Q: A glutamate juts from a helix beside a mostly apolar patch on the target, a haloacid dehalogenase-like hydrolase from Actinomycetospora. The binder is a nanobody, numbered sequentially along its chain.

Target sequence: MTTPPFPAVVFDLDGTLTVSGTTRPAPGVVALVEALHARGVDLAVATSASTAVARRVLDDLGVRGCFASVAGRGIDGRYDGKDAVVGEALLGLGVTEAAPGTPMLGDGPGDMAAAVARGLVPVGVGWGGASEEALRAAGAVVVLRRPDELWSLGAS

Starting nanobody: QVQLVESGGGSVQAGGSLRLSCAASGNISDLSQIGWFRQGPGKEREGVASITISDDIKYYTDSVKGRFTISQDNAKNTIYLQMNSLKPEDTAMYFCAGRTWERLKNGLLLAEFYWGRGTQVTVSS

This is the structural model for those sequences.
């Protein structure tokens, strides 16, 4: 892979990588994550769950090794909001600012707002809980119906 | 660069109305979408409403649908947020945000965001 289709991708966990409230993979997300990783894309999780829980969930999905950064609530329960956790995720990728064209995928309006605040491309996922209208009001540029639709936003 | 300046904030009693304005200046020909975000006390910043400049398509978060109306006046390069039936939970700093995006020849979607400084809205019970 000499030119990855995205500089990086940041994912929310619950309702995005997983079926909301479970550790089961959302349909198609494991294949997407594996394909992105195989193409040299740096991957991160930004979640309101604890970092330990997030790592275990990624292990259960079989994709922990695809992620260079996993950011969640601290051991002491500290959570300064999605914006802060996205910043931590980016630091885990070795950057203070997202490279242009880096999407953040999330199922909630909070994910879209955090992406906007941090200069990521806000990409809503329609298989989660929030309505498309709410996601777009929060800044989504597109709302995906299936994970594989992400490829339409990337470099070819 | 794009500059965004909000106005129209203030204090009002529950059930009242306010109209926010966001005036855009600078390299505004590249704006594709503009909207409102808000941040209440102790809360995360959230999207409220947005409008596509060329198509006039409007989006609202669920908590404001039916009460708030976003609109644009292209002659003045200004967007408005008409806020009716205000509730104490609408109390927040309201920010105007403008968005540009373009698709590069290689297919990659780029996005850039510009923010105003905010205008305070306070709704008393």
């Amino acid at each position: 892979m000499t030119t990855p289709p995205f500089p990086a991708v940041v994912f929310d966990l619950d309702g995005t990588l997983t079926v909301s409230g479970t550790t089961r993979p959302a349909p198609g997300v494991v294949a997407l994550v594996e394909a992105l990783h195989a193409r040299g894309v740096d991957l991160a999780v930004a979640t309101s769950a604890s970092t330990a829980v997030a790592r275990r969930v990624l292990d259960d999905l079989g994709v922990r090794g695809c992620f260079a950064s996993v950011a969640g609530r601290g051991i002491d329960g500290r959570y300064d909001g999605k914006d802060a956790v996205v910043g931590e995720a980016l630091l885990g990728l070795g950057v203070t600012e997202a490279a242009p064209g880096t999407p953040m995928l999330g199922d909630g309006p909070g994910d879209m707002a955090a992406a906007v605040a941090r200069g990521l491309v806000p990409v809503g996922v329609g298989w989660g809980g929030a309505s498309e209208e709410a996601l777009r009001a929060a800044g989504a540029v597109v709302v995906l119906r299936r994970p594989d639709e992400l490829w339409s936003l990337g470099a070819s | 660069q794009v500059q965004l300046v909000e106005s129209g904030g203030g204090s009002v009693q529950a059930g009242g109305s306010l109209r926010l304005s966001c005036a855009a200046s600078g390299n505004i020909s590249d704006l594709s979408q503009i909207g409102w975000f808000r941040q209440g006390p102790g809360k995360e910043r959230e999207g409220v409403a947005s409008i596509t400049i060329s198509d006039d398509i409007k989006y609202y978060t669920d908590s404001v649908k039916g009460r708030f109306t976003i609109s644009q006046d292209n002659a003045k390069n200004t967007i408005y947020l008409q806020m009716n039936s205000l509730k104490p939970e609408d109390t927040a700093m309201y920010f105007c945000a403008g968005r540009t995006w373009e698709r590069l020849k290689n297919g990659l979607l780029l996005a850039e965001f510009y923010w105003g400084r905010g205008t305070q809205v306070t709704v008393s019970s």

How do they meet?

A: That glutamate, Glu133, forms a salt bridge with the nanobody's framework Lys65. CDR2 lies against the same helix, while CDR3 reaches toward both ends of the target chain. These structures, and all the binding effects that follow, come from computer prediction, not from experiment.

Q: The first candidate has two CDR3 substitutions, L109R and L110I. Leu109 shares a backbone hydrogen bond with the target's Leu153, and Leu110 rests on its Pro100. Does the pair hurt or help?

A: It is predicted to hurt badly, and no reliable pose emerges. Arginine may bring an unwelcome charge into apolar surroundings, though this candidate cannot separate the two changes.

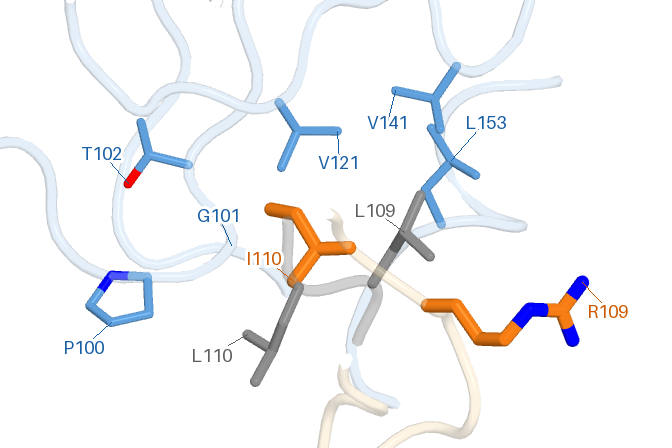
L109R and L110I overlaid on the earlier pose near target Pro100, Val121 and Leu153, with old side chains gray, new ones orange and target residues blue. Here and below, any dashes link polar atoms that lie close in one sampled model; a bond that most other predictions lack is treated as absent in the text.

Q: Tyr59 in CDR2 lies against the target's Glu133, Arg136 and Ala137, while Arg99 in CDR3 grazes its Gly139. What would you expect from Y59R with R99K?

A: Probably much weaker binding. The placement becomes uncertain. An arginine at 59 might be repelled by the target's Arg136, but either substitution could be responsible.

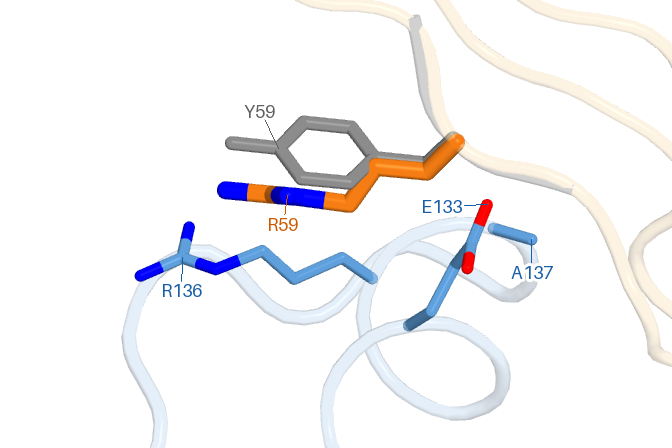
Y59R overlaid on the earlier pose beside target Glu133, Arg136 and Ala137.

Q: In CDR3, Arg103 hydrogen-bonds to the backbone of the target's Ser152, and Asn106 touches its Ala155 and hydrogen-bonds with its Ser156. Suppose R103K and N106D were present. Would the binder be poorer?

A: Yes, far poorer in the prediction, with no trustworthy pose. Lysine offers fewer hydrogen-bonding options than arginine, and aspartate adds a negative charge near the target's C-terminus. Either might unsettle the loop.

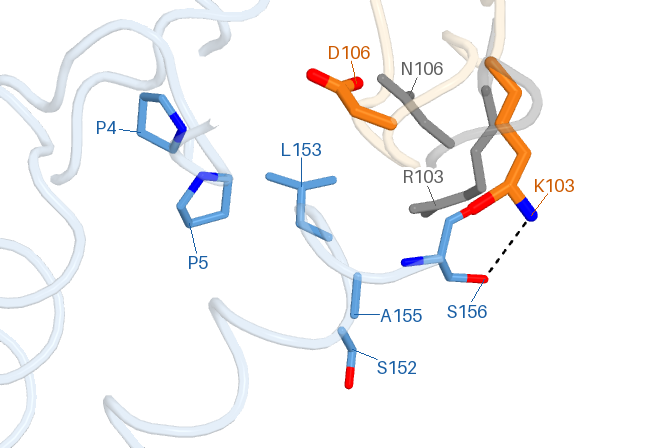
R103K and N106D near target Ser152, Leu153, Ala155 and Ser156.

Q: What do Y59F and L109I do to the complex? They replace the tyrosine on the target's Glu133 helix and the leucine bonded to its Leu153.

A: They weaken it in the model and leave the pose in doubt. One removes a hydroxyl and the other moves a branch closer to the backbone, but their effects cannot be separated here.

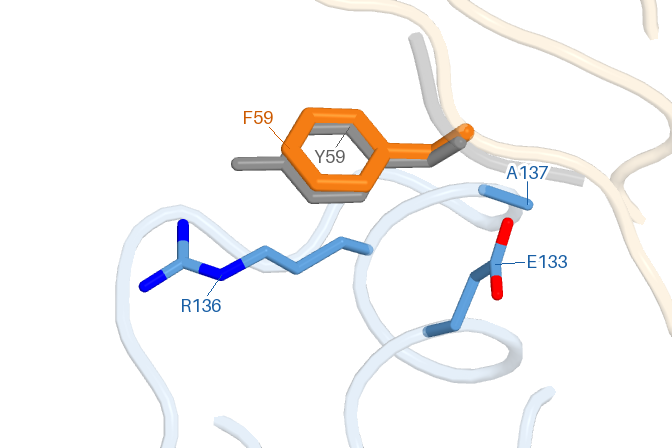
Y59F beside target Glu133, Arg136 and Ala137.

Q: Does L109F alone, at that backbone link to the target's Leu153, render the binder less effective?

A: Yes, it is predicted to be much less effective, without a dependable pose. Phenylalanine could form the same backbone bond, so the contacts do not explain the loss. The ring may suit this particular version of the loop poorly.

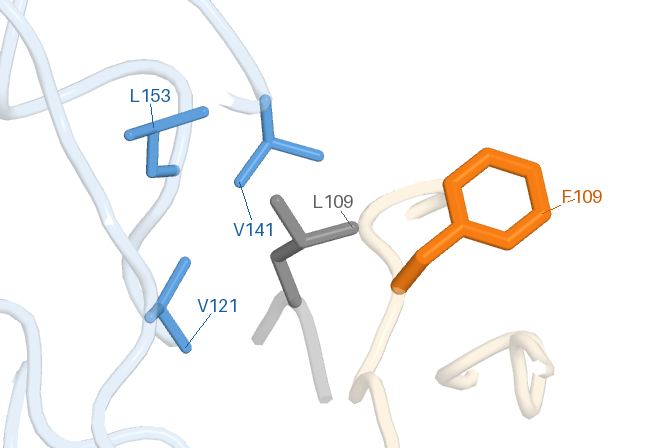
L109F overlaid on the earlier pose near target Val121, Val141 and Leu153.

Q: Asn106 meets the target's Ala155 and Ser156. True or false: N106I would favor binding.

A: False; it is expected to disfavor binding strongly, and the model settles on no clear arrangement. Asparagine readily adopts turn conformations that are awkward for isoleucine, so loop shape may be the issue.

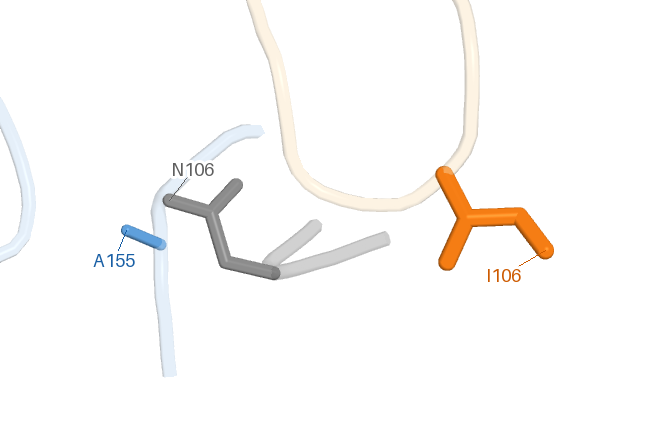
N106I overlaid on the earlier pose beside target Ala155.

Q: Gln33 in CDR1 only brushes the target's Arg136. Say whether Q33S hurts or helps.

A: It hurts greatly in the prediction, leaving no convincing pose. So faint a contact hardly accounts for that. Glutamine may support the neighboring binder loops.

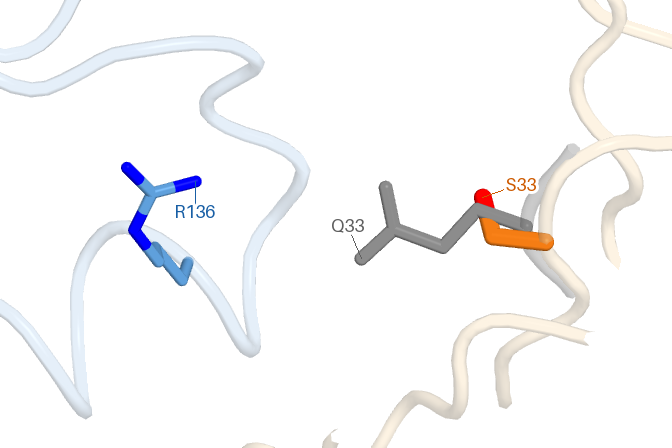
Q33S overlaid on the earlier pose near target Arg136.

Q: What would you expect from L110I on its own, where leucine rests on the target's Pro100?

A: Probably much stronger binding, and this candidate becomes the current lead. Ile110 touches both Pro100 and Gly101 of the target, although Asn106 gives up a hydrogen bond to the target's Ser156. The branched side chain may fit that shallow loop better. This also points to L109R as the trouble in the first candidate.

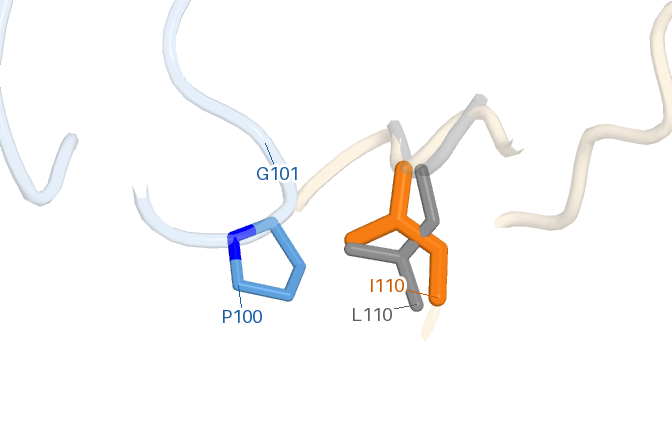
L110I against target Pro100 and Gly101.

Q: Ser50 in CDR2 hydrogen-bonds to the backbone of the target's Arg136. Suppose the current lead had S50K. Would it be a poorer binder?

A: Yes, a far poorer one by prediction, with no well-defined pose. A long, charged lysine probably cannot reproduce the close approach of serine's hydroxyl.

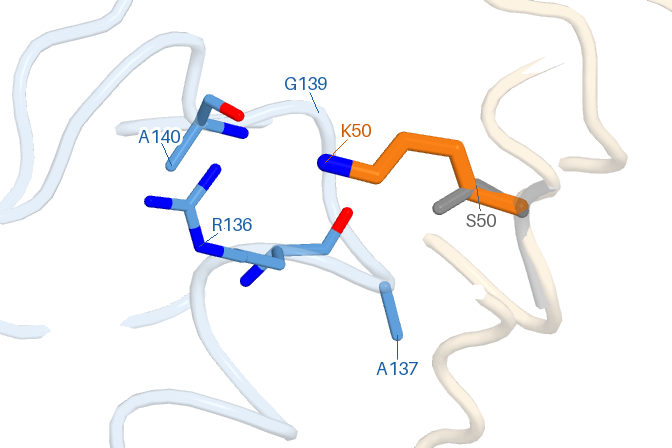
S50K overlaid on the earlier pose near target Arg136, Ala137, Gly139 and Ala140.

Q: In the current lead, Leu109 packs against the target's Leu153 as well as bonding to its backbone. What does L109I do to the complex?

A: It sharply weakens the modelled complex, whose arrangement becomes unclear. Branching next to the backbone may distort the loop here, even though the same swap suits the neighboring position.

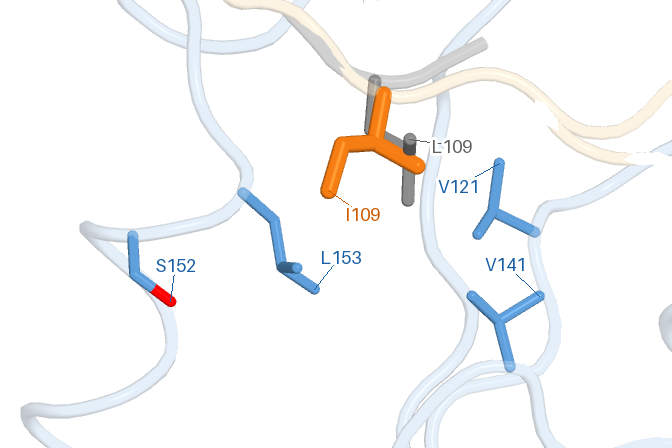
L109I near target Val121, Val141, Ser152 and Leu153.

Q: Does L109Q, at the same contact with the target's Leu153, render the binder less effective?

A: Yes, much less effective according to the model, which finds no secure pose. Glutamine has no branch beside the backbone, but its polar amide is probably a poor partner for the target's leucine and nearby valines.

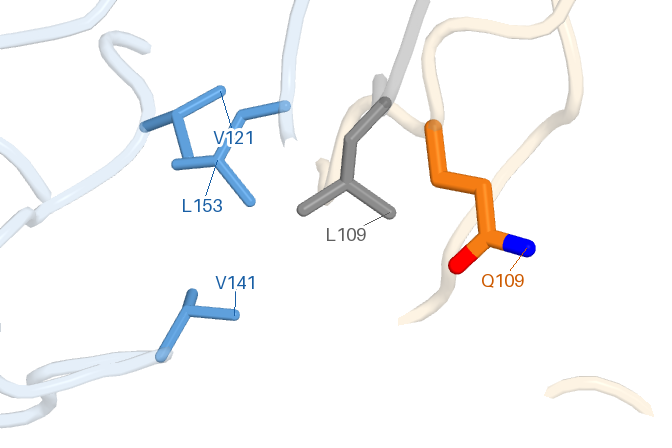
L109Q overlaid on the earlier pose near target Val121, Val141 and Leu153.

Q: Asn106 still touches the target's Ala155 and shares a backbone bond with its Ser156. True or false: relative to the current lead, N106L would favor binding.

A: False; predicted binding falls steeply and the pose is unresolved. Leucine is close to asparagine in size, so together with N106I this suggests a need for the amide or its backbone preferences.

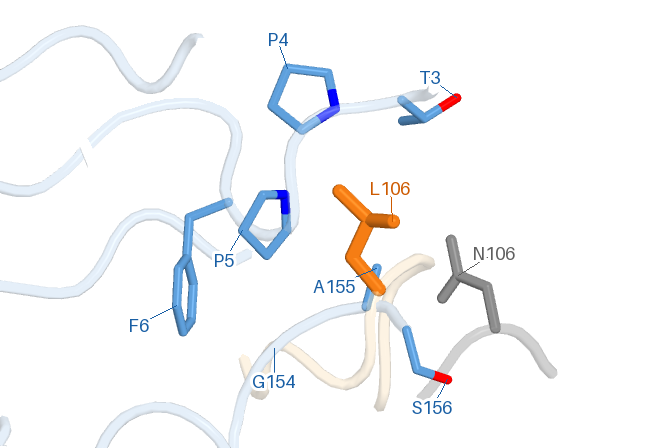
N106L overlaid on the earlier pose near target Pro4, Pro5, Ala155 and Ser156.

Q: Leu108 in CDR3 sits among the target's Phe6, Gly101, Gly154 and Ala155. Say whether L108Y hurts or helps.

A: It is predicted to help, and this becomes the current lead. Tyr108 lies against the target's Thr3, Pro5, Phe6, Pro7 and Ala155, and hydrogen-bonds to the backbone of its Pro4. Aromatic rings pack well on proline, which likely contributes. Elsewhere, the binder's Arg99 gains a bond to the backbone of target Ala140, while its Phe37, Arg103 and Asn106 lose their respective contacts with target Ala113, Ser152 and Ala155.

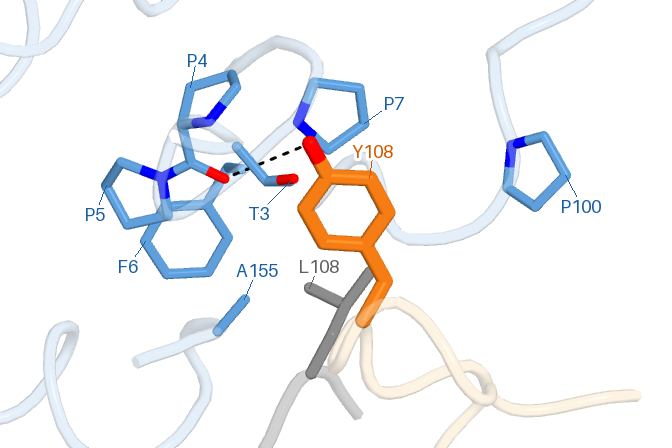
L108Y among target Thr3, Pro4, Pro5, Phe6, Pro7 and Ala155.

Q: Ser50 bonds to the backbone of the target's Arg136, and Tyr59 covers the same helix. What would you expect from S50G with Y59T?

A: Probably much weaker binding. Gly50 makes no lasting contact, while Thr59 still touches the target's Glu133, Arg136 and Ala137. The missing serine hydrogen bond is a plausible cause, though threonine also offers less surface than tyrosine.

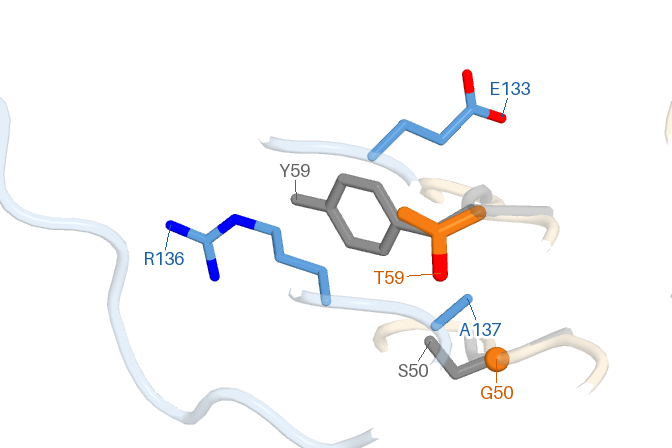
S50G and Y59T beside target Glu133, Arg136 and Ala137.

Q: In CDR3, Trp101 rests on the target's Val141, and Phe113 on its Val116 and Pro122. Suppose W101L and F113W were present. Would the binder be poorer?

A: No, a far better one in the prediction, and both substitutions pass into the current lead. Leu101 keeps the Val141 contact, and Trp113 spans the target's Val116 and Gly139. The binder's Arg103 gains a bond to the backbone of target Leu153, while Arg99 loses its bond to target Ala140. A broad indole may suit the flat surface at a glycine, and leucine may let the loop settle, but neither can be credited alone.

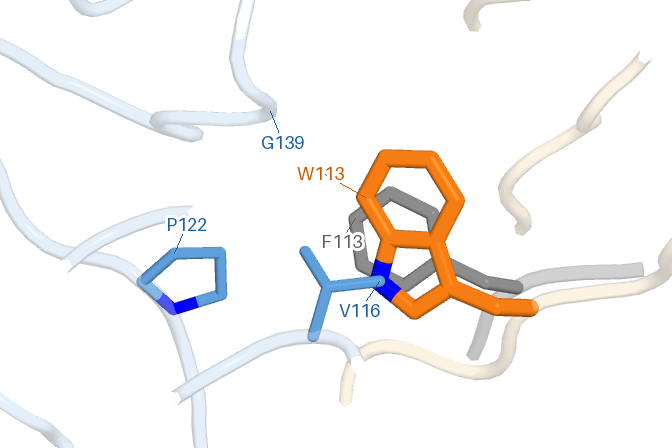
F113W near target Val116, Pro122 and Gly139.

Q: Arg103 now hydrogen-bonds to the backbone of the target's Leu153 and Gly154, while Leu109 only skims its Gly101, Val121 and Leu153. What do R103Y and L109F do to the complex?

A: They are predicted to weaken it severely, and no credible pose remains. Tyrosine probably cannot replace arginine as a donor to neighboring backbone carbonyls, although the pair alone does not establish that.

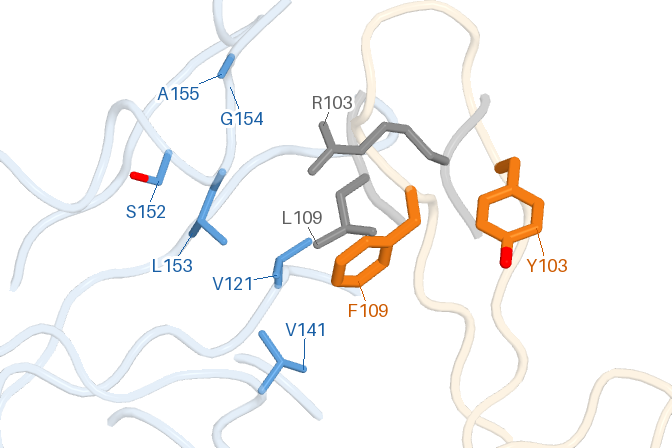
R103Y and L109F near target Val121, Ser152, Leu153 and Gly154.

Q: Does L109F by itself, replacing that lightly touching leucine, render the current lead less effective?

A: No; it is predicted to be about equally effective, and the lead keeps leucine. Phe109 packs on the target's Leu153, and Arg103 picks up a bond to the backbone of target Ser152. This implicates R103Y in the preceding loss. The same phenylalanine is very costly in the starting design, so its effect seems to depend on the surrounding loop.

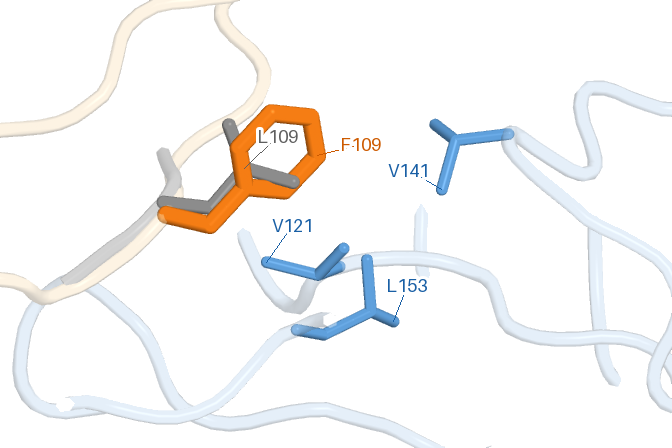
L109F near target Val121, Val141 and Leu153.

Q: Which design is best overall?

A: The one carrying W101L, L108Y, L110I and F113W, all in CDR3. It has a confidently modelled interface and is predicted to bind far better than the start.

Final nanobody: QVQLVESGGGSVQAGGSLRLSCAASGNISDLSQIGWFRQGPGKEREGVASITISDDIKYYTDSVKGRFTISQDNAKNTIYLQMNSLKPEDTAMYFCAGRTLERLKNGYLIAEWYWGRGTQVTVSS

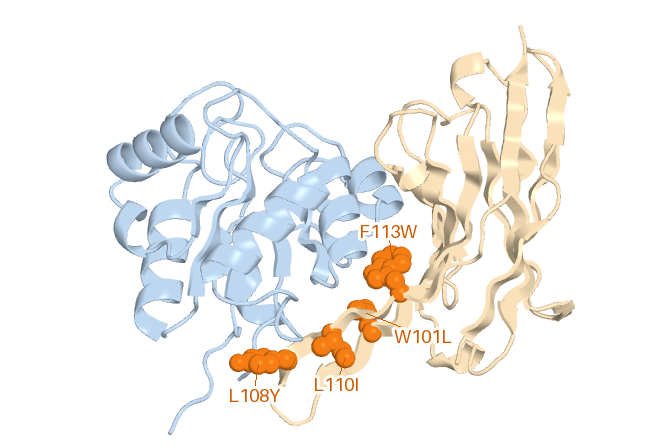
The final complex, with the target pale blue, the binder pale orange and the side chains that differ from the start as orange spheres.

Q: What does this target want from a binder?

A: The predictions favor apolar CDR3 side chains matched to each patch: tyrosine at 108 for the target's proline-rich N-terminus, isoleucine at 110 for its Pro100, and leucine at 101 together with tryptophan at 113 for its Val141, Val116 and Gly139. They also favor keeping the polar anchors, Ser50 and Arg103, which bond to target backbone, and Tyr59 on the Glu133 helix. The binder's framework residues Phe37, Glu44, Tyr60, Lys65 and Trp115 add contacts, but no candidate varies them.

The predictions argue against polar side chains or isoleucine at binder position 109, where leucine is safest and phenylalanine is tolerated only in the remodelled loop. They also disfavor lysine at 50, serine at 33, and leucine or isoleucine at 106. Gln33 and Asn106 appear worth keeping despite their limited contact, perhaps because they hold the binding loops in shape.